Side-chain replacements in a nanobody against a Streptomyces primase/polymerase domain protein

The target is a Streptomyces protein containing a bifunctional DNA primase/polymerase N-terminal domain, and the sequence used may cover just one domain.

Target sequence: MSIWAPAGSGTRGAGDGRGTSGGGRDAGGRGPGGPGRRPGREPRAGEPTGPGIQWLASAGTYPRALLALWEADPEAPAALPCGSVFDVVSVVSVFGRQMLDQLWAEGPGSGPVACHRGRTLVFAAPGTAARLPALLGWEEWGQSVPPLLCHGPGDAITVPPVSPADAGTPGSRWLLAPDARHPWLPGPEVLLWACVRAARAAASPEARGSIFLHADQGANVYDVSRRR

Starting nanobody: EVQLVESGGGVVQPGRSLRLSCAASGFTFSSYSMHWVRQAPGKGLEWIGNIARDGLVFYNPSLKSLVTISRDDSTNTLYLQMNSLRAEDTAIYYCARRRPRPVSTSIEELFEYWGKGTLVTVSS

A model of the two together, with the target as the first chain:
């Protein structure tokens, strides 16, 4: 039996919003969404919080064992199964940055985001990996999107350590570390629009040549079932 | 001072349509992406969608066929058109302005300014 078998039903798959129960906490009967208050410990840049670590562990087959592992060795990387708590969309980081710029400036934002060996890993709602490639096939700009690696049921991804060592593992880090027990995760249509907008931005005369040349040179980086 | 004021809520029968408005002031409305979020009784926040500065709209896939978001930059007004309303669409509806950069992965922390909300009750 795989230690990383899917964590069970997709009860956490949809962003049902329950994980943001902080709404109304600030007394006062204000609407939701007051400025965040941080837990008693501020995470270092790119470090998951306690609730974020609990969320990551909930994707594992043995969440309590994984939490204990990270308590004992916070610098340990872990492979987490996709498909139940989250899916992951992986893309070359030049393009991933453009997607994040669209999501953060113009779109609804993102959930957790990691970097690994020149790729950007965007955590997504469960089911995204099954739907996003097909949706791209219907888009006018879909062929301008670099190959995506879409990780869903039956896949696993290695997440960055919950607390990096002094130097950390080269090329593996959190860009937006999880800090909620139930983070909001973009679904396939949100990521589709981010891909399309990023592809359109890259088609400017200066950027268009650079994207196509980079993708050609990086073919082996994202190619084949195992490498990155 | 940034202000967002929703209006247009009320009691409506199932199957009917309703248009919500959000009047914005205290900032250059045309320079910001604007969002709709709702909260049903006893539930968490649910993102409905947003409209970018250039008019491009993103929708929550589960609501895409039921809603239309638009903006009028000349009147600093954001709109949410809802059609074929059902009892489960009963919620407080908020307009919101996103933080310039992410500070958290929780939905309630994505937005730095919220309106007070307008209640929509779908009941026969």
């Amino acid at each position: 039996m795989s230690i990383w078998a899917p964590a069970g039903s997709g009860t956490r798959g949809a962003g049902d919003g329950r994980g943001t129960s902080g709404g109304g906490r600030d007394a006062g009967g204000r609407g939701p969404g007051g400025p965040g208050r941080r837990p008693g410990r501020e995470p270092r840049a790119g470090e998951p919080t306690g609730p974020g670590i609990q969320w990551l562990a909930s994707a594992g087959t043995y969440p309590r064992a994984l939490l204990a592992l990270w308590e004992a060795d916070p610098e340990a990387p872990a492979a987490l199964p996709c498909g139940s708590v989250f899916d992951v969309v992986s893309v070359v980081s030049v393009f991933g940055r453009q997607m994040l710029d669209q999501l953060w400036a113009e779109g609804p934002g993102s959930g957790p985001v990691a970097c690994h060996r020149g790729r950007t890993l965007v955590f997504a709602a469960p089911g995204t990996a099954a739907r996003l490639p097909a949706l791209l096939g219907w888009e006018e700009w879909g062929q301008s999107v670099p190959p995506l690696l879409c990780h869903g049921p039956g896949d696993a991804i290695t997440v960055p350590p919950v607390s990096p060592a002094d130097a950390g593992t080269p090329g593996s880090r959190w860009l937006l570390a999880p800090d909620a027990r139930h983070p909001w995760l973009p679904g396939p249509e949100v990521l589709l629009w981010a891909c399309v907008r990023a592809a359109r931005a890259a088609a400017s005369p200066e950027a268009r040549g650079s994207i196509f040349l980079h993708a050609d040179q990086g073919a082996n980086v994202y190619d084949v079932s195992r490498r990155r | 001072e940034v202000q967002l004021v929703e209006s247009g809520g009320g009691v409506v029968q199932p199957g009917r349509s309703l248009r919500l408005s959000c009047a914005a002031s205290g900032f250059t409305f045309s320079s910001y992406s604007m969002h709709w979020v709702r909260q049903a009784p006893g539930k968490g926040l649910e993102w409905i969608g947003n409209i970018a500065r250039d008019g491009l709209v993103f929708y929550n896939p589960s609501l895409k066929s039921l809603v239309t978001i638009s903006r009028d930059d000349s009147t600093n007004t954001l709109y949410l058109q809802m059609n074929s309303l059902r009892a489960e669409d009963t919620a407080i509806y908020y307009c919101a302005r996103r933080r310039p950069r992410p500070v958290s992965t929780s939905i309630e922390e994505l937005f730095e300014y919220w309106g007070k909300g307008t209640l929509v009750t779908v009941s026969s």

The target's site includes a helix bearing Trp104 and Glu106, the following loop from Gly107 to Pro112, a strand and loop from Leu176 to Trp184, and a helix bearing Trp193 and Arg197. Numbering is sequential along each chain and follows no antibody scheme. All structures and binding effects here are computed, not measured. Each variant is built on and compared with the running best, initially the starting nanobody.

With p.Pro102Leu/p.Glu108Ser, predicted binding is weaker. In the binder's CDR3, Pro102 rests against target Trp104 and Leu176, while Glu108 has no stable partner. The variant cannot be placed reliably, so its contacts are unknown.

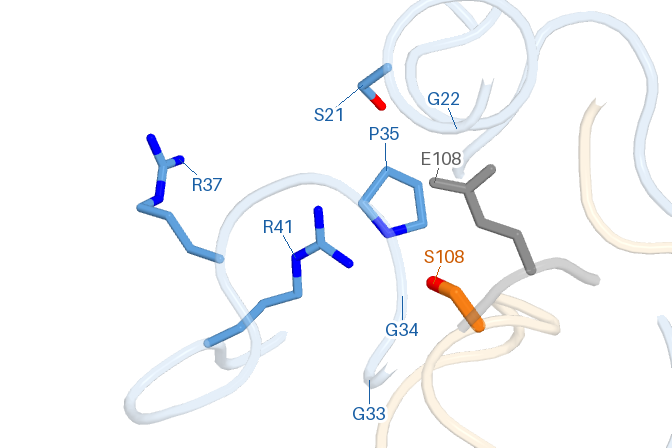
The p.Glu108Ser replacement near target Ser21, Arg37 and Arg41, with the old side chain gray, the new one orange and target residues blue. Only one of the repeated predictions is pictured each time, with dashes for its possible hydrogen bonds; the discussion ignores those that don't recur across predictions.

The pair p.His35Tyr/p.Glu108Leu is predicted to be harmful. Binder His35, in CDR1, grazes target Gly107 and Pro108. A larger ring might crowd that loop, but there is no dependable model of the new complex, and either replacement could be responsible.

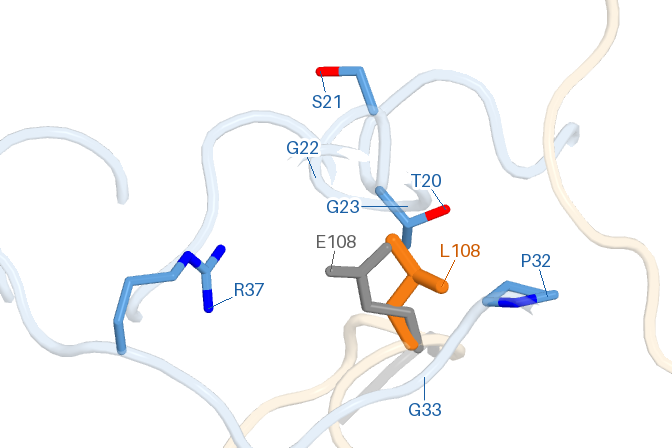
The p.Glu108Leu replacement, overlaid on the earlier pose, near target Thr20, Pro32 and Arg37.

A nanobody carrying p.His35Tyr/p.Arg53Asn is less likely to bind, by the model. Binder Arg53, in CDR2, makes a salt bridge and a backbone hydrogen bond with target Glu106. Neutral asparagine cannot keep the charge pairing, though Tyr35 may also contribute, and the new pose is uncertain.

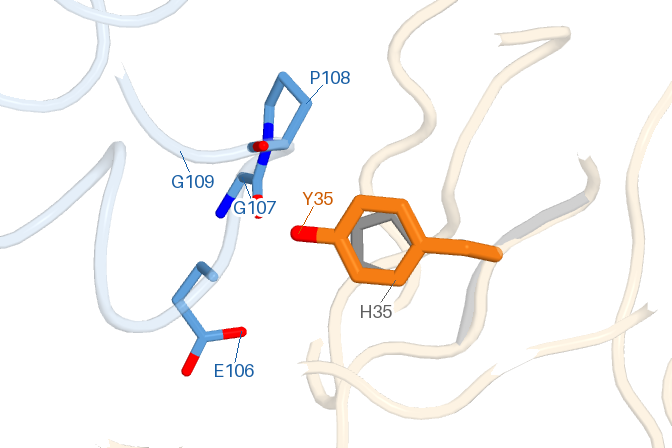
The p.His35Tyr replacement, overlaid on the earlier pose, beside target Glu106 to Gly109.

On its own, p.Glu108Ser is predicted to be harmless, with no clear gain, and is not kept. The serine only brushes target Asp16 and Arg18 in a shifted pose. This points to Pro102Leu as the costly part of the first variant.

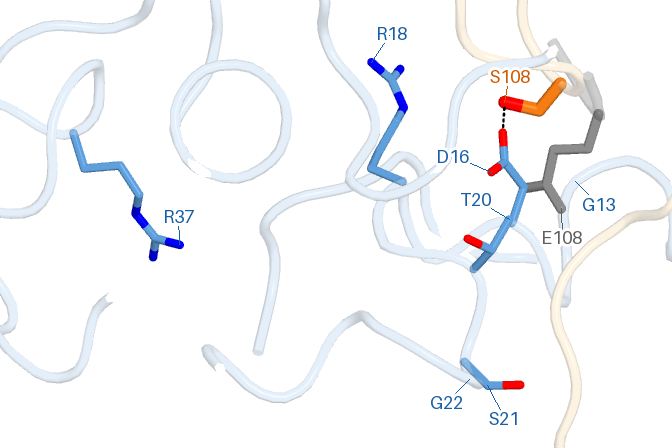
The p.Glu108Ser replacement near target Asp16, Arg18 and Arg37.

For p.Phe58His/p.Pro102Trp, predicted affinity is lower. Binder Phe58, in CDR2, lies against target Pro108 and Trp193. Histidine is more polar than phenylalanine, and tryptophan much bulkier than proline, so either could disturb a nonpolar contact. No trustworthy pose is available to tell which.

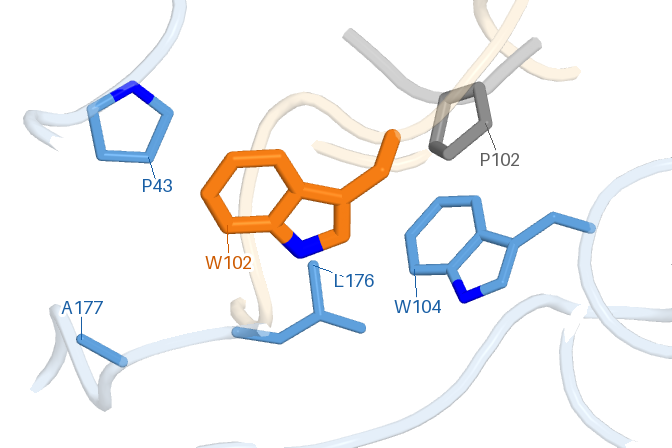
The p.Pro102Trp replacement beside target Trp104, Leu176 and Ala177.

The variant p.Asp54Thr/p.Arg98Lys leaves predicted affinity about the same and is not adopted. Binder Asp54, in CDR2, forms a salt bridge with target Arg197, which threonine hardly reaches. In CDR3, Lys98 preserves the arginine's packing on target Trp104 and its hydrogen bond to that backbone, and adds contact with Pro108 and Gly109. A loss and a gain may cancel, or both may be minor.

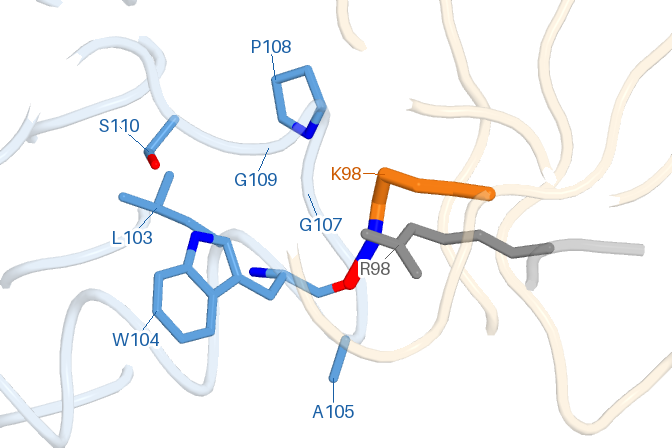
The p.Arg98Lys replacement beside target Trp104, Pro108 and Gly109.

Combining p.Pro102Leu/p.Glu108Gly is expected to reduce affinity. As with the other variants that remove binder Pro102, no reliable complex emerges. Its compact, rigid ring probably shapes CDR3 against target Trp104, although a flexible glycine could add to the cost here.

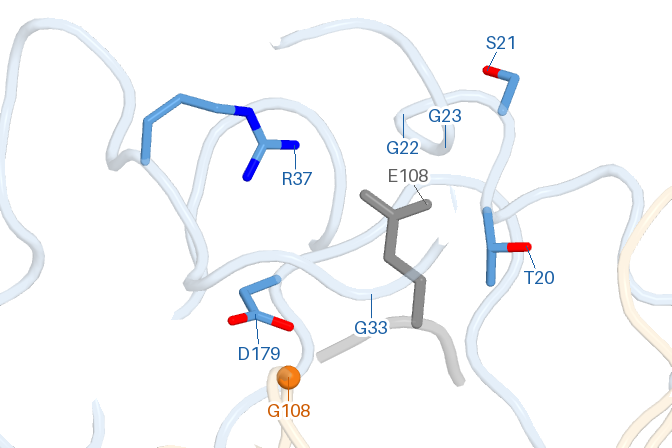
The p.Glu108Gly replacement, overlaid on the earlier pose, near target Thr20, Arg37 and Asp179.

With p.Ala52Leu/p.Arg99His, predicted binding is stronger, and this becomes the running best. In CDR2, Ala52 touches target Glu106, whereas leucine reaches Gly107 and Trp193. Binder position 99, in CDR3, makes only glancing contact before and after. As the pose shifts, binder Asn50 loses its hydrogen bond to the target's Glu106 backbone and moves from Gly107 to Pro108, while the backbone of binder Ser106 gains one to target Asp179. Leucine covering a tryptophan ring is a plausible source of the gain, but neither replacement is tested alone.

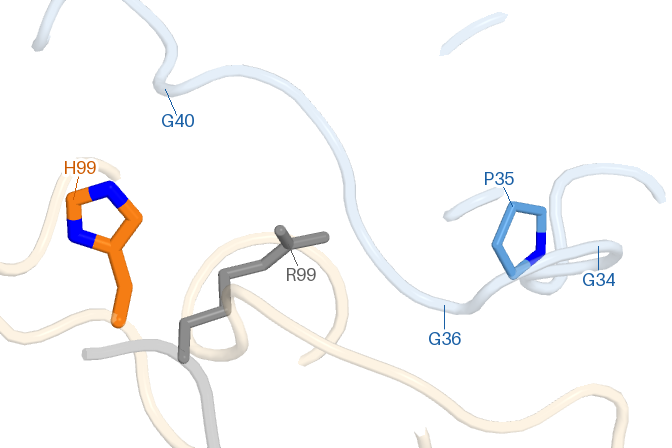
The p.Arg99His replacement near target Pro35, Gly36 and Gly40.

The single replacement p.Arg53Gln is predicted to be harmful. The binder's arginine packs against target Glu106 and pairs with its charge. Glutamine scarcely meets that residue, and the nanobody takes a different pose. Together with the asparagine variant, this suggests that a neutral polar group is a poor substitute for arginine here.

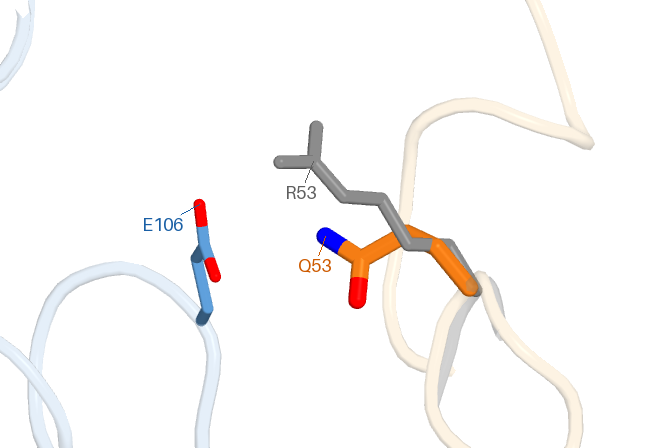
The p.Arg53Gln replacement beside target Glu106, with the old binder overlaid on the new pose.

After p.Tyr113Phe, predicted binding is essentially unchanged, and the running best stands. Neither ring at this CDR3 position holds a steady contact, which may be why the hydroxyl matters little.

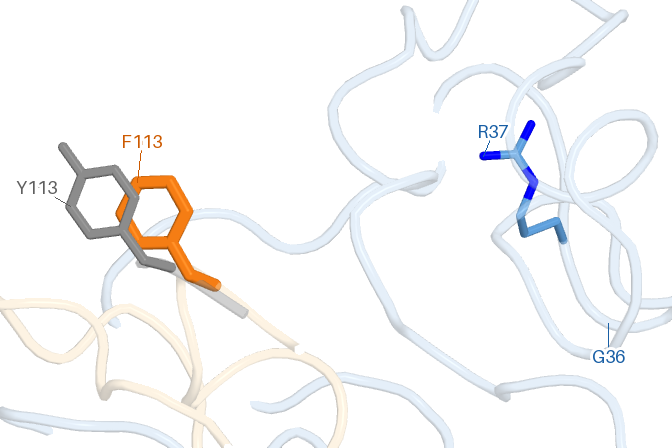
The p.Tyr113Phe replacement near target Gly36 and Arg37.

Introducing p.Glu109Arg is expected to enhance affinity, and it is carried forward. The CDR3 glutamate grazes target Arg30, while arginine lightly meets Thr11, Arg12 and Asp179. In the shifted pose, binder Thr105 gains a backbone-to-backbone hydrogen bond with target Trp184, and binder Ile107 leaves target Trp4. A positive charge probably suits the surroundings of Asp179 better, although direct contact is slight at this stage.

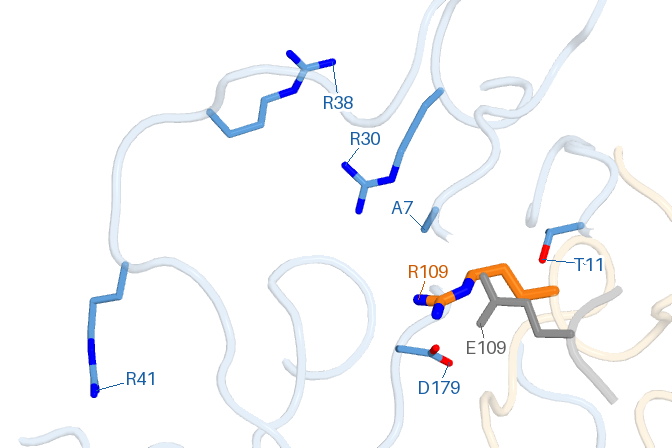
The p.Glu109Arg replacement near target Thr11, Arg30 and Asp179.

For p.Arg98Val, predicted affinity is far lower. In the running best, binder Arg98 hydrogen-bonds to the backbone of target Trp104 and Gly107 and lies along Trp104 and Gly109. Valine's short side chain cannot donate such bonds, and the variant finds no convincing pose. Since lysine is tolerated in an earlier pair, the position seems to need a long, positively charged donor.

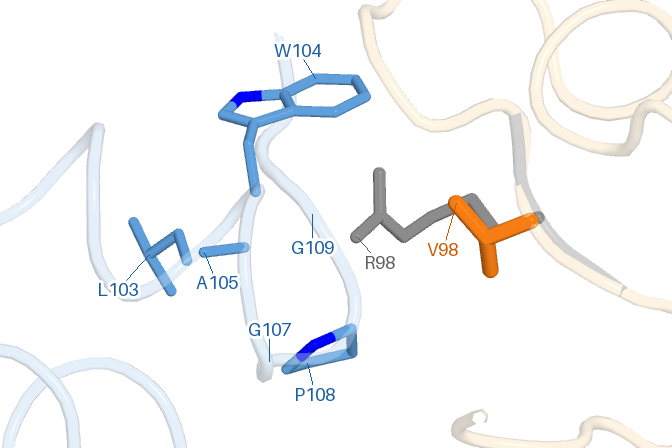
The p.Arg98Val replacement, overlaid on the earlier pose, beside target Trp104, Gly107 and Gly109.

The variant p.Phe58Leu/p.Ser104Arg is much less likely to bind, by the model. Binder Phe58 now sits among target Pro108, Glu189, Val190 and Trp193, and binder Ser104, in CDR3, hydrogen-bonds to target Asp179. Leucine may underfill the first site, or arginine may overfill the second. The new pose is too uncertain to separate these explanations.

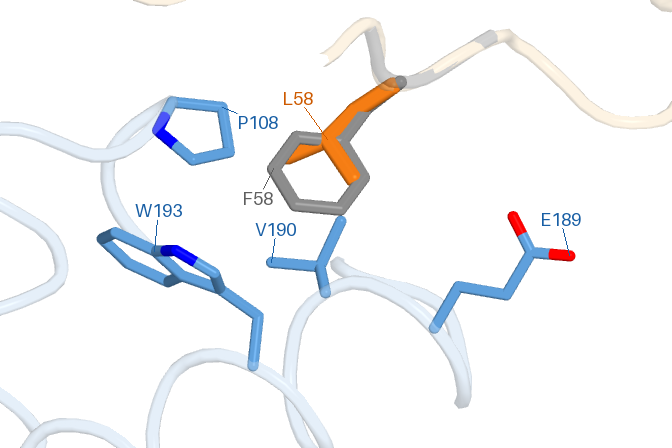
The p.Phe58Leu replacement, overlaid on the earlier pose, among target Pro108, Glu189, Val190 and Trp193.

With p.His35Leu/p.Leu52Ala, predicted binding is far weaker. By now binder His35 rests on target Pro108, and Leu52 on Gly107 and Trp193, so both replacements alter contacts with the same loop. The variant cannot be positioned with confidence. Returning to alanine probably gives up useful packing, but the starting design manages with it, which suggests that losing the histidine also matters.

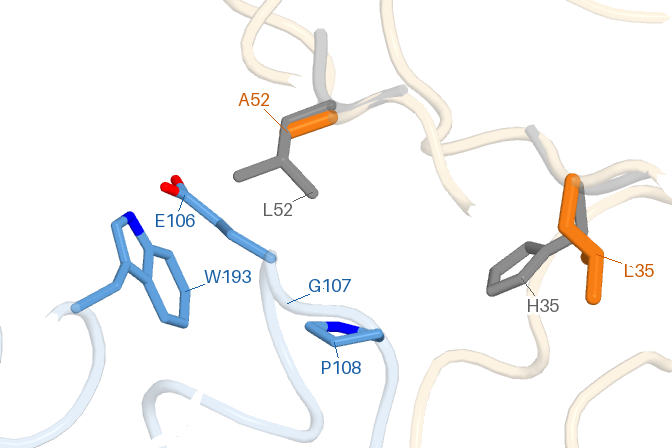
The p.His35Leu/p.Leu52Ala replacements, overlaid on the earlier pose, beside target Gly107, Pro108 and Trp193.

The pair p.Leu56Ile/p.Leu110Met is predicted to be very helpful and becomes the running best. In CDR2, Leu56 leans on target Trp193, which isoleucine only skims. In CDR3, Leu110 contacts target Trp104, whereas methionine lies against Trp184 in a shifted pose. Methionine's flexible, sulfur-containing chain often suits aromatic rings, but these contacts do not fully explain so large a gain or assign it to one replacement.

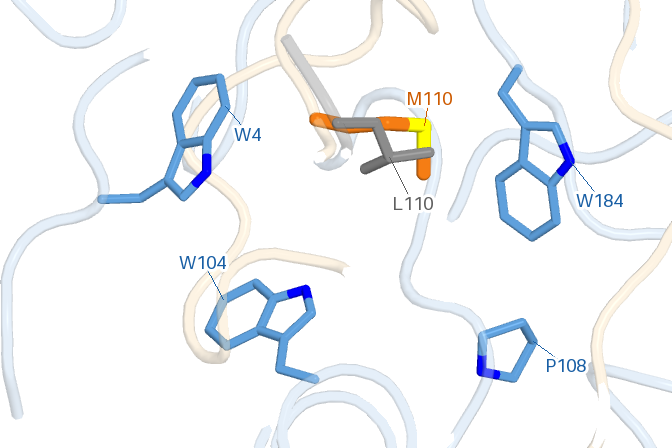
The p.Leu110Met replacement among target Trp4, Trp104, Pro108 and Trp184.

Making p.Ile56Tyr/p.His99Met is expected to reduce affinity, so it is not kept. Binder Tyr56 restores packing against target Trp193, and position 99 has no lasting contact either way. The pose shifts, bringing framework residues against target Trp4 and costing binder Arg98 its hydrogen bond to target Gly107. That loss may outweigh the added packing.

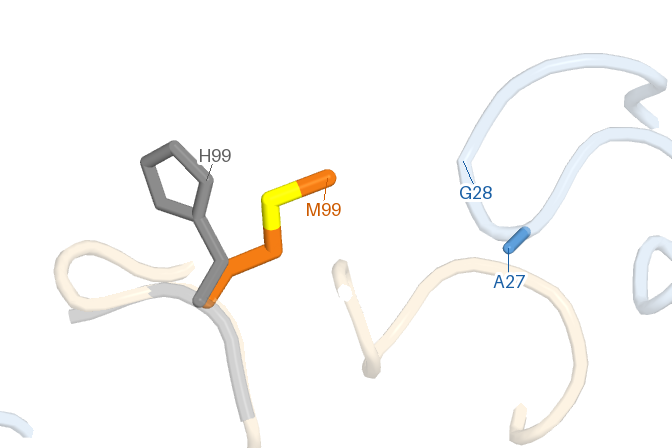
The p.His99Met replacement near target Ala27 and Gly28, with the old binder overlaid on the new pose.

The best design overall carries p.Ala52Leu/p.Leu56Ile/p.Arg99His/p.Glu109Arg/p.Leu110Met. Its predicted binding is far stronger than that of the starting nanobody, and its interface is modelled with confidence.

Final nanobody: EVQLVESGGGVVQPGRSLRLSCAASGFTFSSYSMHWVRQAPGKGLEWIGNILRDGIVFYNPSLKSLVTISRDDSTNTLYLQMNSLRAEDTAIYYCARRHPRPVSTSIERMFEYWGKGTLVTVSS

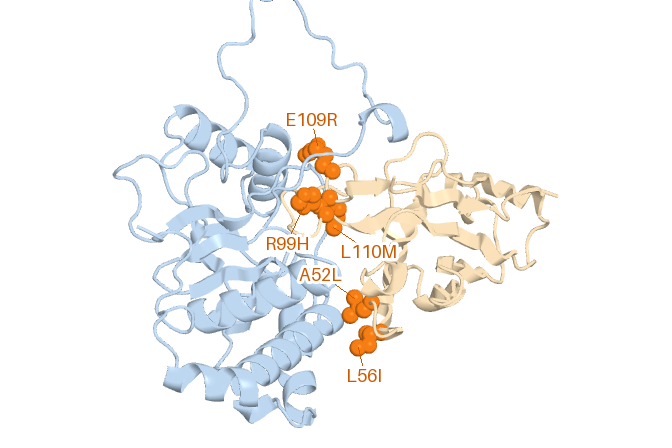
The whole final complex, with the target pale blue, the binder pale orange and side chains that differ from the start as orange spheres.

Against this target, the predictions favor a binder that surrounds the Gly107 and Pro108 loop and covers the nearby tryptophans. Binder His35, Asn50 and Phe58 meet Pro108, while Leu52 and the aromatic Phe58 cover Trp193. The compact Pro102 sits on target Trp104, and the nonpolar Trp47, Ile107 and Met110 gather at target Trp184.

The favored polar contacts come from a long, positive side chain at binder position 98 that reaches the target backbone, and from arginine at 53 facing target Glu106. Binder Ser104, Thr105 and Arg109 engage target Asp179, the arginine through a salt bridge in the final model. Binder Asp54 pairs with target Arg197 but appears more replaceable, and serine at 108 and phenylalanine at 113 are tolerated.

The predictions argue most directly against a short nonpolar residue at binder position 98 and a neutral amide at 53. On the weaker evidence of paired replacements, they also discourage replacing His35, Phe58 or Pro102.